# Reading a nanobody interface on a cyanobacterial kinase

The target is a serine/threonine kinase from Cyanobacteriota, possibly just one domain of it. Its site combines helices and loops, with acidic, polar and hydrophobic patches.

Target sequence: MSEVVLLSDVGADYTKLRALLVASQWKEADEETGRIMLDIADREKEGYLDSDAIKKFPCTDLRTLDELWVGYSKGQFGFSVQRRIYEEVGKDFTKMCDRIGWRQAGNWLNYSSLIFDTNAPLGHLPGGGWIGSFSGLGGIGVMSSWWYSYLASRLEKCNI

Starting nanobody: QVQLVETGGGLVQPGGSLRLSCTASGFTVSESLMNWVRQAPGKGLEWLSGIEARTGNTYYADSVKGRFTISRDNAKNTLYLQMNSLQPDDTAVYFCAKVVFRRDDSGGFYFPKFYWGQGTQVTVSS

The predicted pose of the binder on its target:
Amino acid sequence: MSEVVLLSDVGADYTKLRALLVASQWKEADEETGRIMLDIADREKEGYLDSDAIKKFPCTDLRTLDELWVGYSKGQFGFSVQRRIYEEVGKDFTKMCDRIGWRQAGNWLNYSSLIFDTNAPLGHLPGGGWIGSFSGLGGIGVMSSWWYSYLASRLEKCNI
Amino acid sequence: QVQLVETGGGLVQPGGSLRLSCTASGFTVSESLMNWVRQAPGKGLEWLSGIEARTGNTYYADSVKGRFTISRDNAKNTLYLQMNSLQPDDTAVYFCAKVVFRRDDSGGFYFPKFYWGQGTQVTVSS
């Protein structure tokens, strides 16, 4: 836990995120994850990560984010956990979302309906990757599957 | 003030084509994530297509891929949806939507906020 090294290719500050994860403040940690990713990608104005931002997202920073989530959730959460499930279901975003609990009984959950607790499904968080990947559709069809395919590809290239 | 005005709807025969327009004011279309959605009678909203801000990359729902084309004219600040091979189940009110992911002032949630036009009716019928 305390051994996660906070590395960054771009000088990002992960101390707040680590403190939130240590305190089991999962919702706040998810929001801080989204803030950090938008800041790193210079996409705060846009409010989402477009395909170019995802394709060039620094591997070091993506790994630091994943190691923080995996480490402090004892393997319950993290981008790497989500990608493993995505691949297990044949790279089908909808099936991945059924497994990780972003979709329930055929309905996409709103962000407020996510479970910010370690009793959530495996891979349930971070959900804040929603900023660019639209994991919850909020009742409105958004390009979530295309966005996630870019993130999954970037994680793979980064060996995460 | 963000405003979106959809035009170009109407009655068309099966197999026909229509081009919808969405004129925007109060923001720049090419700097926003823009989408087309529709609502058939008695149904929920269905996302059809989106175009990324600066990259211009386009995305389509499987139900319309190959038949519909999203585009924009930055000089006119206008979004388009070219709809070909229309069928009766394409009958719906079509909306142009700007999607913004925002934090509230307290640093709370990132979640989508939608700005909608009034919609334009498309009816596909013999």

All structures and binding outcomes here come from computation, not measurement. Numbering runs sequentially along each chain, without an antibody scheme. Each variant is built on the parent, the best design so far, and its changes carry forward only where stated.

## CDR2 and its neighboring loops

Problem: What does E52Y/Y59D/G108E do? Binder Glu52 touches target Asp50 and hydrogen-bonds to Ser51. Binder Tyr59 lies against target Met143, Trp146 and Tyr150, while binder Gly108 has no stable partner.

Solution: The variant is far inferior by the score. It cannot be placed reliably, so lost hydrogen bonds and aromatic packing are only plausible causes.

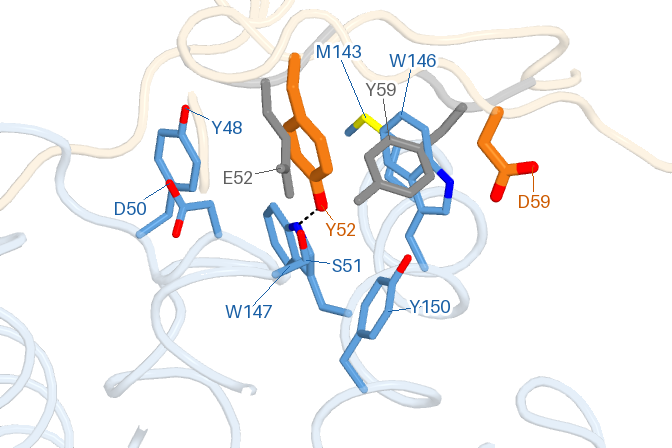
E52Y/Y59D near target Ser51 and Trp146, with old side chains gray, new ones orange and target residues blue. Throughout, dashed lines are the polar contacts of just the one model drawn; a bond that most other predictions lack is treated as absent in the text.

Problem: How does E31K/A53P/F101P/S106D fare? Binder Phe101 rests on target Gly47, Tyr48 and Phe134. Binder Ala53 grazes target Tyr48; binder Glu31 and Ser106 lack steady contacts.

Solution: It is predicted to weaken binding. The nanobody shifts, Pro101 meets target Lys45 and Glu46, and binder Arg54 loses its salt bridge to that glutamate. Removing the aromatic ring may contribute.

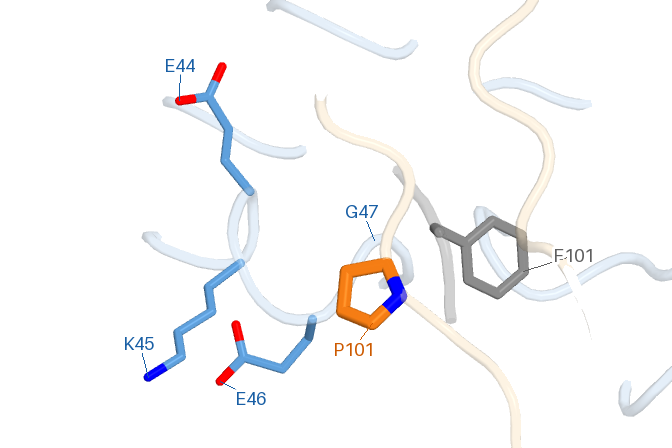
F101P near target Lys45 and Glu46, with the old binder overlaid on the new pose.

Problem: What about L33I/T55Y/R103N? Binder Leu33 touches target Tyr48 and Met143, binder Thr55 touches target Asp52, and binder Arg103 sits near the target's like-charged Arg35.

Solution: The combination is computed to be unfavorable. Ile33 adds target Trp147, Tyr55 adds target Asp50, and Asn103 removes the repulsion. Losing binder Arg54's salt bridge and Tyr59's contact with target Tyr150 may outweigh these gains.

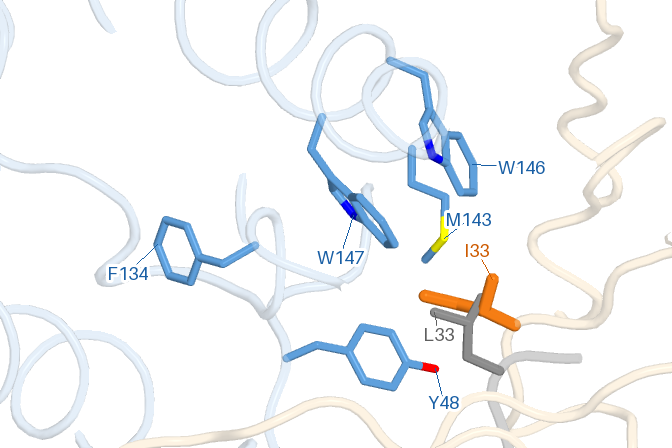
L33I among target Tyr48, Met143 and Trp147.

Problem: What follows from E52R/G108L/Y110D? Binder Glu52 bonds to target Ser51, binder Gly108 is unengaged, and binder Tyr110 leans on target Leu38.

Solution: Predicted binding weakens greatly, and no trustworthy pose emerges. Arginine might seem suited to this acidic patch, but it cannot replace glutamate as a hydrogen-bond acceptor, which may be part of the cause.

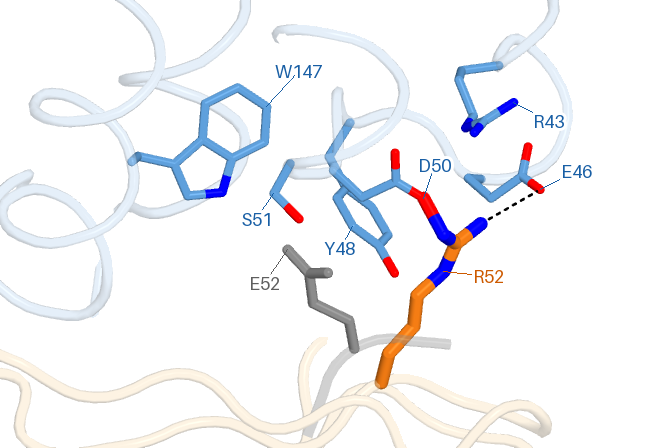
E52R beside target Asp50 and Ser51.

Problem: How does E52F/N57H/F109Q compare? Binder Glu52 and Asn57 both hydrogen-bond to target Ser51; binder Phe109 contacts target Glu31 and Tyr111.

Solution: It is inferior by the score. Gln109 keeps both partners and Phe52 finds target Tyr48 and Trp146, but neither Phe52 nor His57 bonds to the serine, a likely cost.

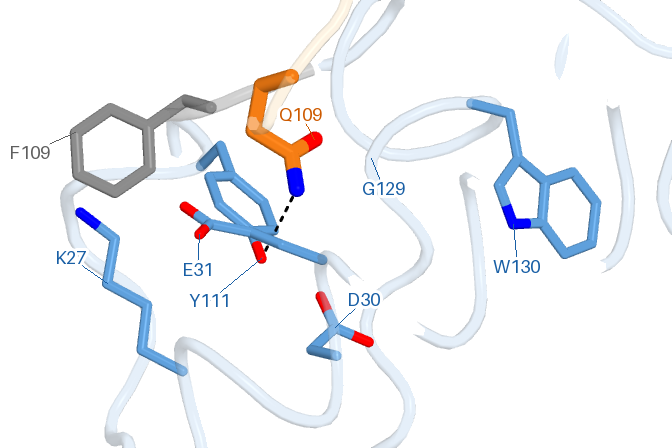
F109Q near target Glu31 and Tyr111.

## CDR3 and the acidic patches

Problem: What does T55N/F101P/F109Y do? Binder Thr55 touches target Asp52, binder Phe101 covers target Gly47, Tyr48 and Phe134, and binder Phe109 meets target Glu31 and Tyr111.

Solution: The result is computed to be neutral. In a shifted pose, Asn55 hydrogen-bonds to target Asp52, Pro101 retains only target Gly47, and Tyr109 moves to target Arg35. Gains and losses may cancel.

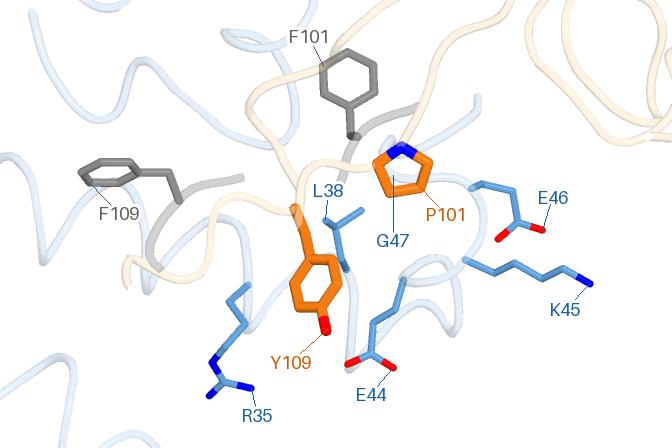
F101P/F109Y near target Gly47 and Arg35, with the old binder overlaid on the new pose.

Problem: Binder Gly108 has no steady partner. What happens with G108N alone?

Solution: Predicted binding is essentially unchanged. Asn108 reaches target Glu31 and binder Phe111 reaches target Asn110, but binder Tyr110 leaves target Leu38, apparently an even trade.

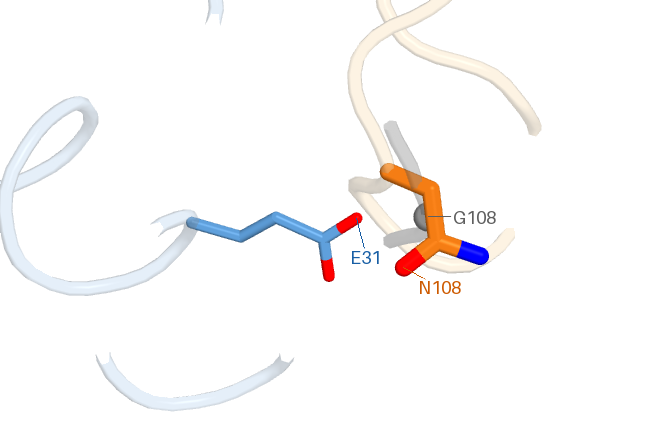
G108N beside target Glu31.

Problem: What about S106Y/Y110N/F114M? Binder Ser106 is unengaged, while Tyr110 and Phe114 touch target Leu38 and Ile140, respectively.

Solution: The variant is comparable by the score. Neither Tyr106 nor Asn110 holds a contact, and Met114 settles on target Leu137. The Leu38 contact seems dispensable.

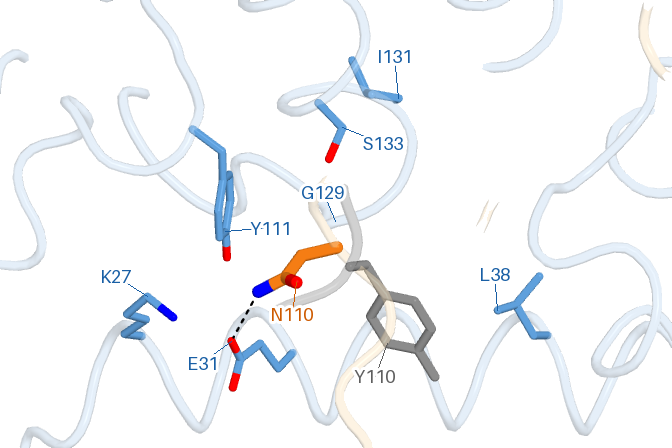
Y110N with target Glu31 and Leu38.

Problem: Binder Thr55 rests against target Asp52. What does T55N do alone?

Solution: It is predicted to strengthen binding and joins the parent. Asn55 hydrogen-bonds to that aspartate, probably because its amide places a donor within reach of the carboxylate.

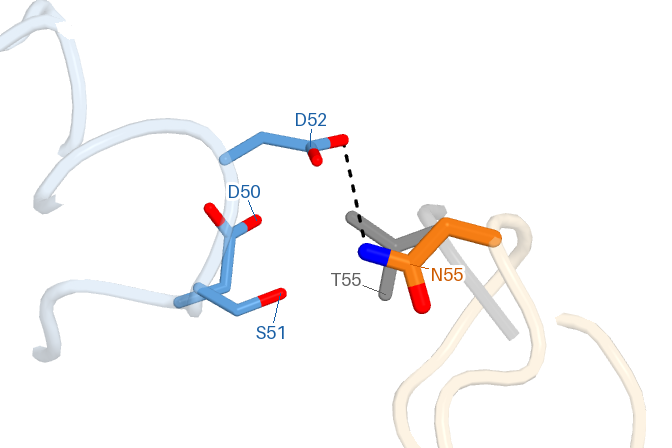
T55N beside target Asp52.

Problem: How does A53P/F101P/F109Y/Y110G fare? Binder Ala53 grazes target Tyr48, and binder Phe101 covers target Gly47, Tyr48 and Ser133. Binder Phe109 meets target Glu31, Gly34 and Gly129; binder Tyr110 touches target Leu38 and Gly47 and bonds to Glu44's backbone.

Solution: It is computed to be strongly unfavorable. The pose moves, Tyr109 meets target Glu31 and Arg35, and binder Asn57 loses its bond to target Ser51. Pro101 and Gly110 only skim the surface, suggesting that removing both rings leaves CDR3 poorly supported.

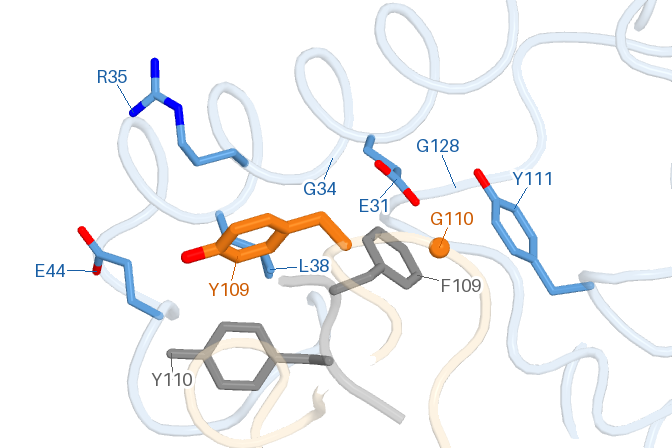
F109Y/Y110G near target Glu31, Arg35 and Leu38.

Problem: What follows from Y59N/F109L/Y110W/F111G? Binder Tyr59 bonds to target Ser51 and Tyr150 and lies against Trp146. Binder Phe109 and Tyr110 have the contacts just described, and binder Phe111 touches target Tyr111.

Solution: Superior by the score, this variant becomes the parent. The nanobody repositions: Asn59 keeps target Trp146, Leu109 meets target Tyr111 and Trp130, and Trp110 and Gly111 lack stable contacts. Binder Asn57 gains a bond to target Asp52. That bond and leucine's hydrophobic fit may help, though no single change can be credited.

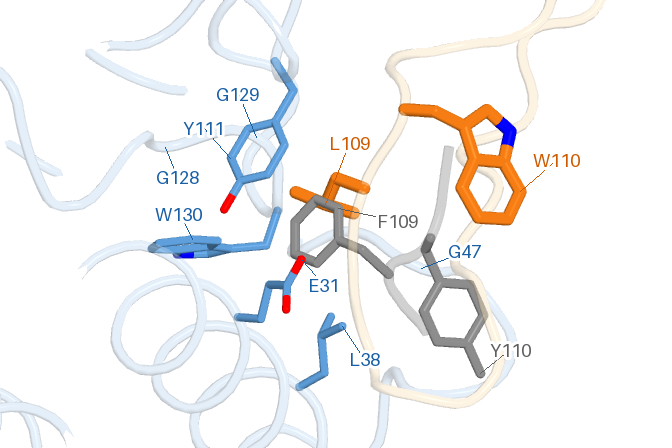
F109L/Y110W with target Tyr111 and Trp130.

Problem: Binder Phe101 now lies over target Gly47 and Tyr48. What does F101P do alone?

Solution: It is predicted to weaken binding sharply. Pro101 merely brushes target Glu46 and Gly47. A broad ring probably covers this loop as proline cannot; accompanying changes may have masked the cost in the earlier neutral variant.

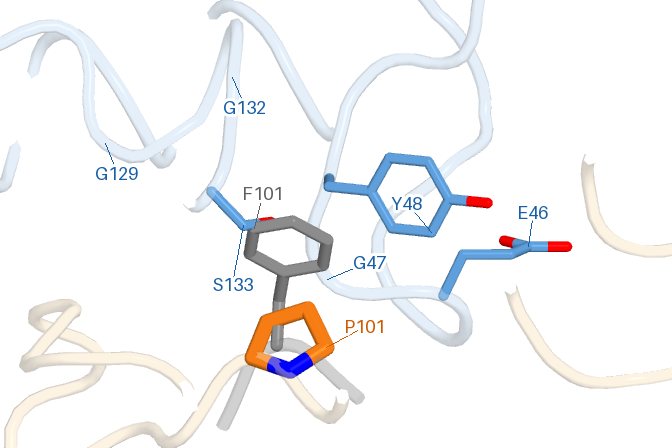
F101P near target Glu46, Gly47 and Tyr48.

## The hydrophobic patch and its surroundings

Problem: How does N57V/N59Y/L109Y/F114D compare? Binder Asn57 bonds to target Ser51 and Asp52, and binder Asn59 touches target Trp146. Binder Leu109 meets target Tyr111 and Trp130; binder Phe114 covers target Leu137 and Ile140.

Solution: It is inferior by the score. In an altered pose, Val57 loses both bonds, Tyr109 moves to target Glu28, and Asp114 bonds to target Gly136's backbone. Binder Leu45 and position 114 both leave target Ile140, so polar and hydrophobic losses probably combine.

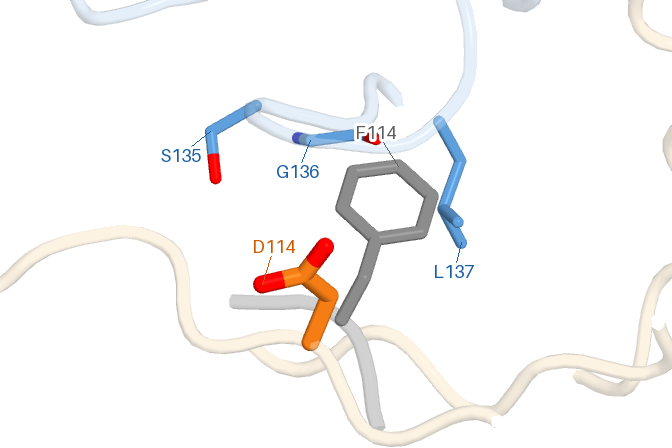
F114D near target Gly136 and Leu137, with the old binder overlaid on the new pose.

Problem: What about I51V/N59Y/F101K/G108A? Binder Ile51 grazes target Trp146, which binder Asn59 also contacts. Binder Phe101 covers target Gly47 and Tyr48, and binder Gly108 brushes target Glu31.

Solution: The set is computed to be highly unfavorable. The nanobody shifts, Lys101 moves to target Glu44, and binder Glu52 and Asn57 lose bonds to target Trp147 and Asp52, respectively. The missing ring at 101 is a likely contributor.

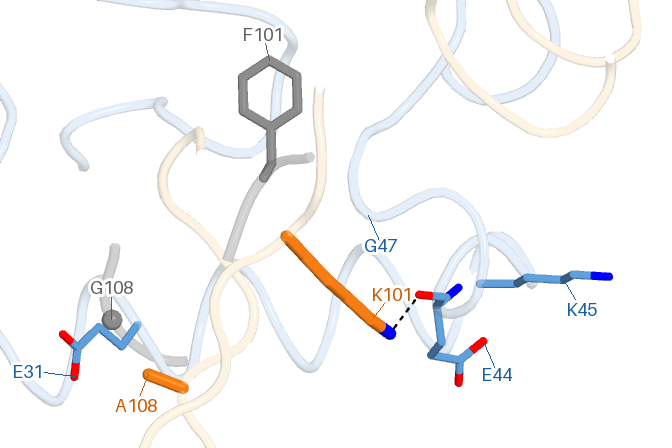
F101K/G108A near target Glu44 and Glu31, with the old binder overlaid on the new pose.

Problem: What does N35Q/E52G/N57V/P112N do? Binder Asn35 and Pro112 lightly touch target Met143 and Phe134, respectively. Binder Glu52 bonds to target Ser51 and Trp147, and binder Asn57 to target Ser51 and Asp52.

Solution: It is far inferior by the score, with no dependable pose. Glycine and valine cannot supply those side-chain hydrogen bonds, which plausibly unseats CDR2.

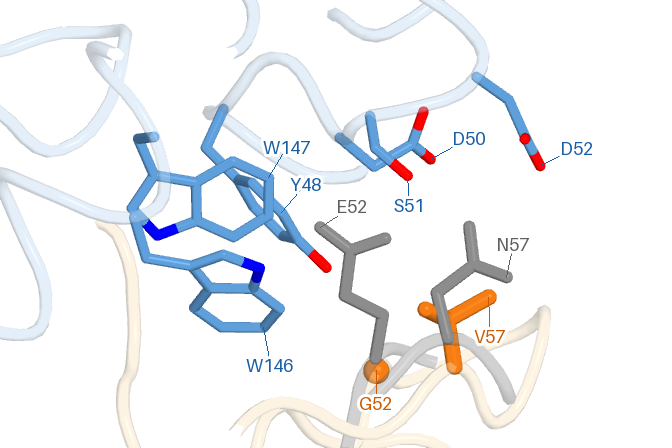
E52G/N57V near target Ser51, Asp52 and Trp147.

Problem: How does N35S/L109Y/W110Y fare? Binder Asn35 grazes target Met143, binder Leu109 meets target Tyr111 and Trp130, and binder Trp110 is unengaged.

Solution: It is computed to be favorable and is kept. Tyr109 rests on target Tyr111 and bonds through its backbone to target Glu31, while Ser35 and Tyr110 add no contacts. The new bond may help, despite binder Glu52 now lying near the target's like-charged Asp50. Tyr109 also appears in neutral and inferior variants, so context probably matters.

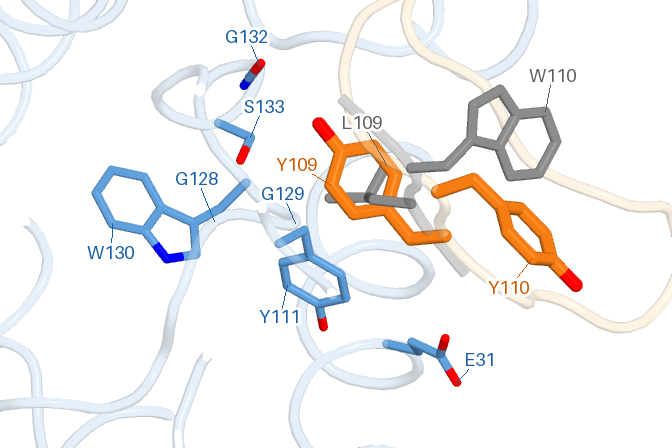
L109Y/W110Y near target Glu31 and Tyr111.

## What the target wants

The best design, far superior to the start by the score, carries N35S/T55N/Y59N/F109Y/F111G.

Final sequence: QVQLVETGGGLVQPGGSLRLSCTASGFTVSESLMSWVRQAPGKGLEWLSGIEARNGNTNYADSVKGRFTISRDNAKNTLYLQMNSLQPDDTAVYFCAKVVFRRDDSGGYYGPKFYWGQGTQVTVSS

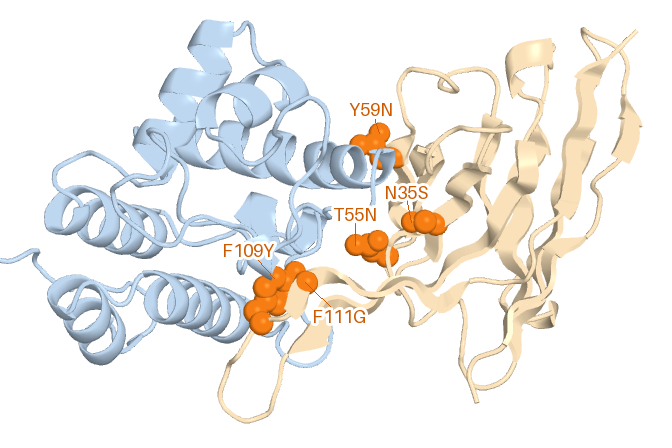
The final complex, with the target pale blue, the binder pale orange and changed side chains as orange spheres.

The predictions favor a polar CDR2: Glu52 bonding to target Ser51 and Trp147, asparagines at 55 and 57 bonding to target Asp52, and Arg54 pairing with target Glu46. They also favor an aromatic ring at binder position 101, over target Gly47 and Tyr48. Single changes support Asn55 and Phe101; the rest is inferred from combinations and contacts.

Hydrophobic binder residues Leu33, Val37, Leu45, Trp47, Phe114 and Trp116 cover the target helix bearing Ile140, Met143 and Trp146. Binder position 109 accommodates leucine or tyrosine against target Tyr111, while binder positions 108 and 110 seem more tolerant. The predictions disfavor proline or lysine at 101, and combinations that strip CDR2 of its hydrogen bonds, even when new packing appears.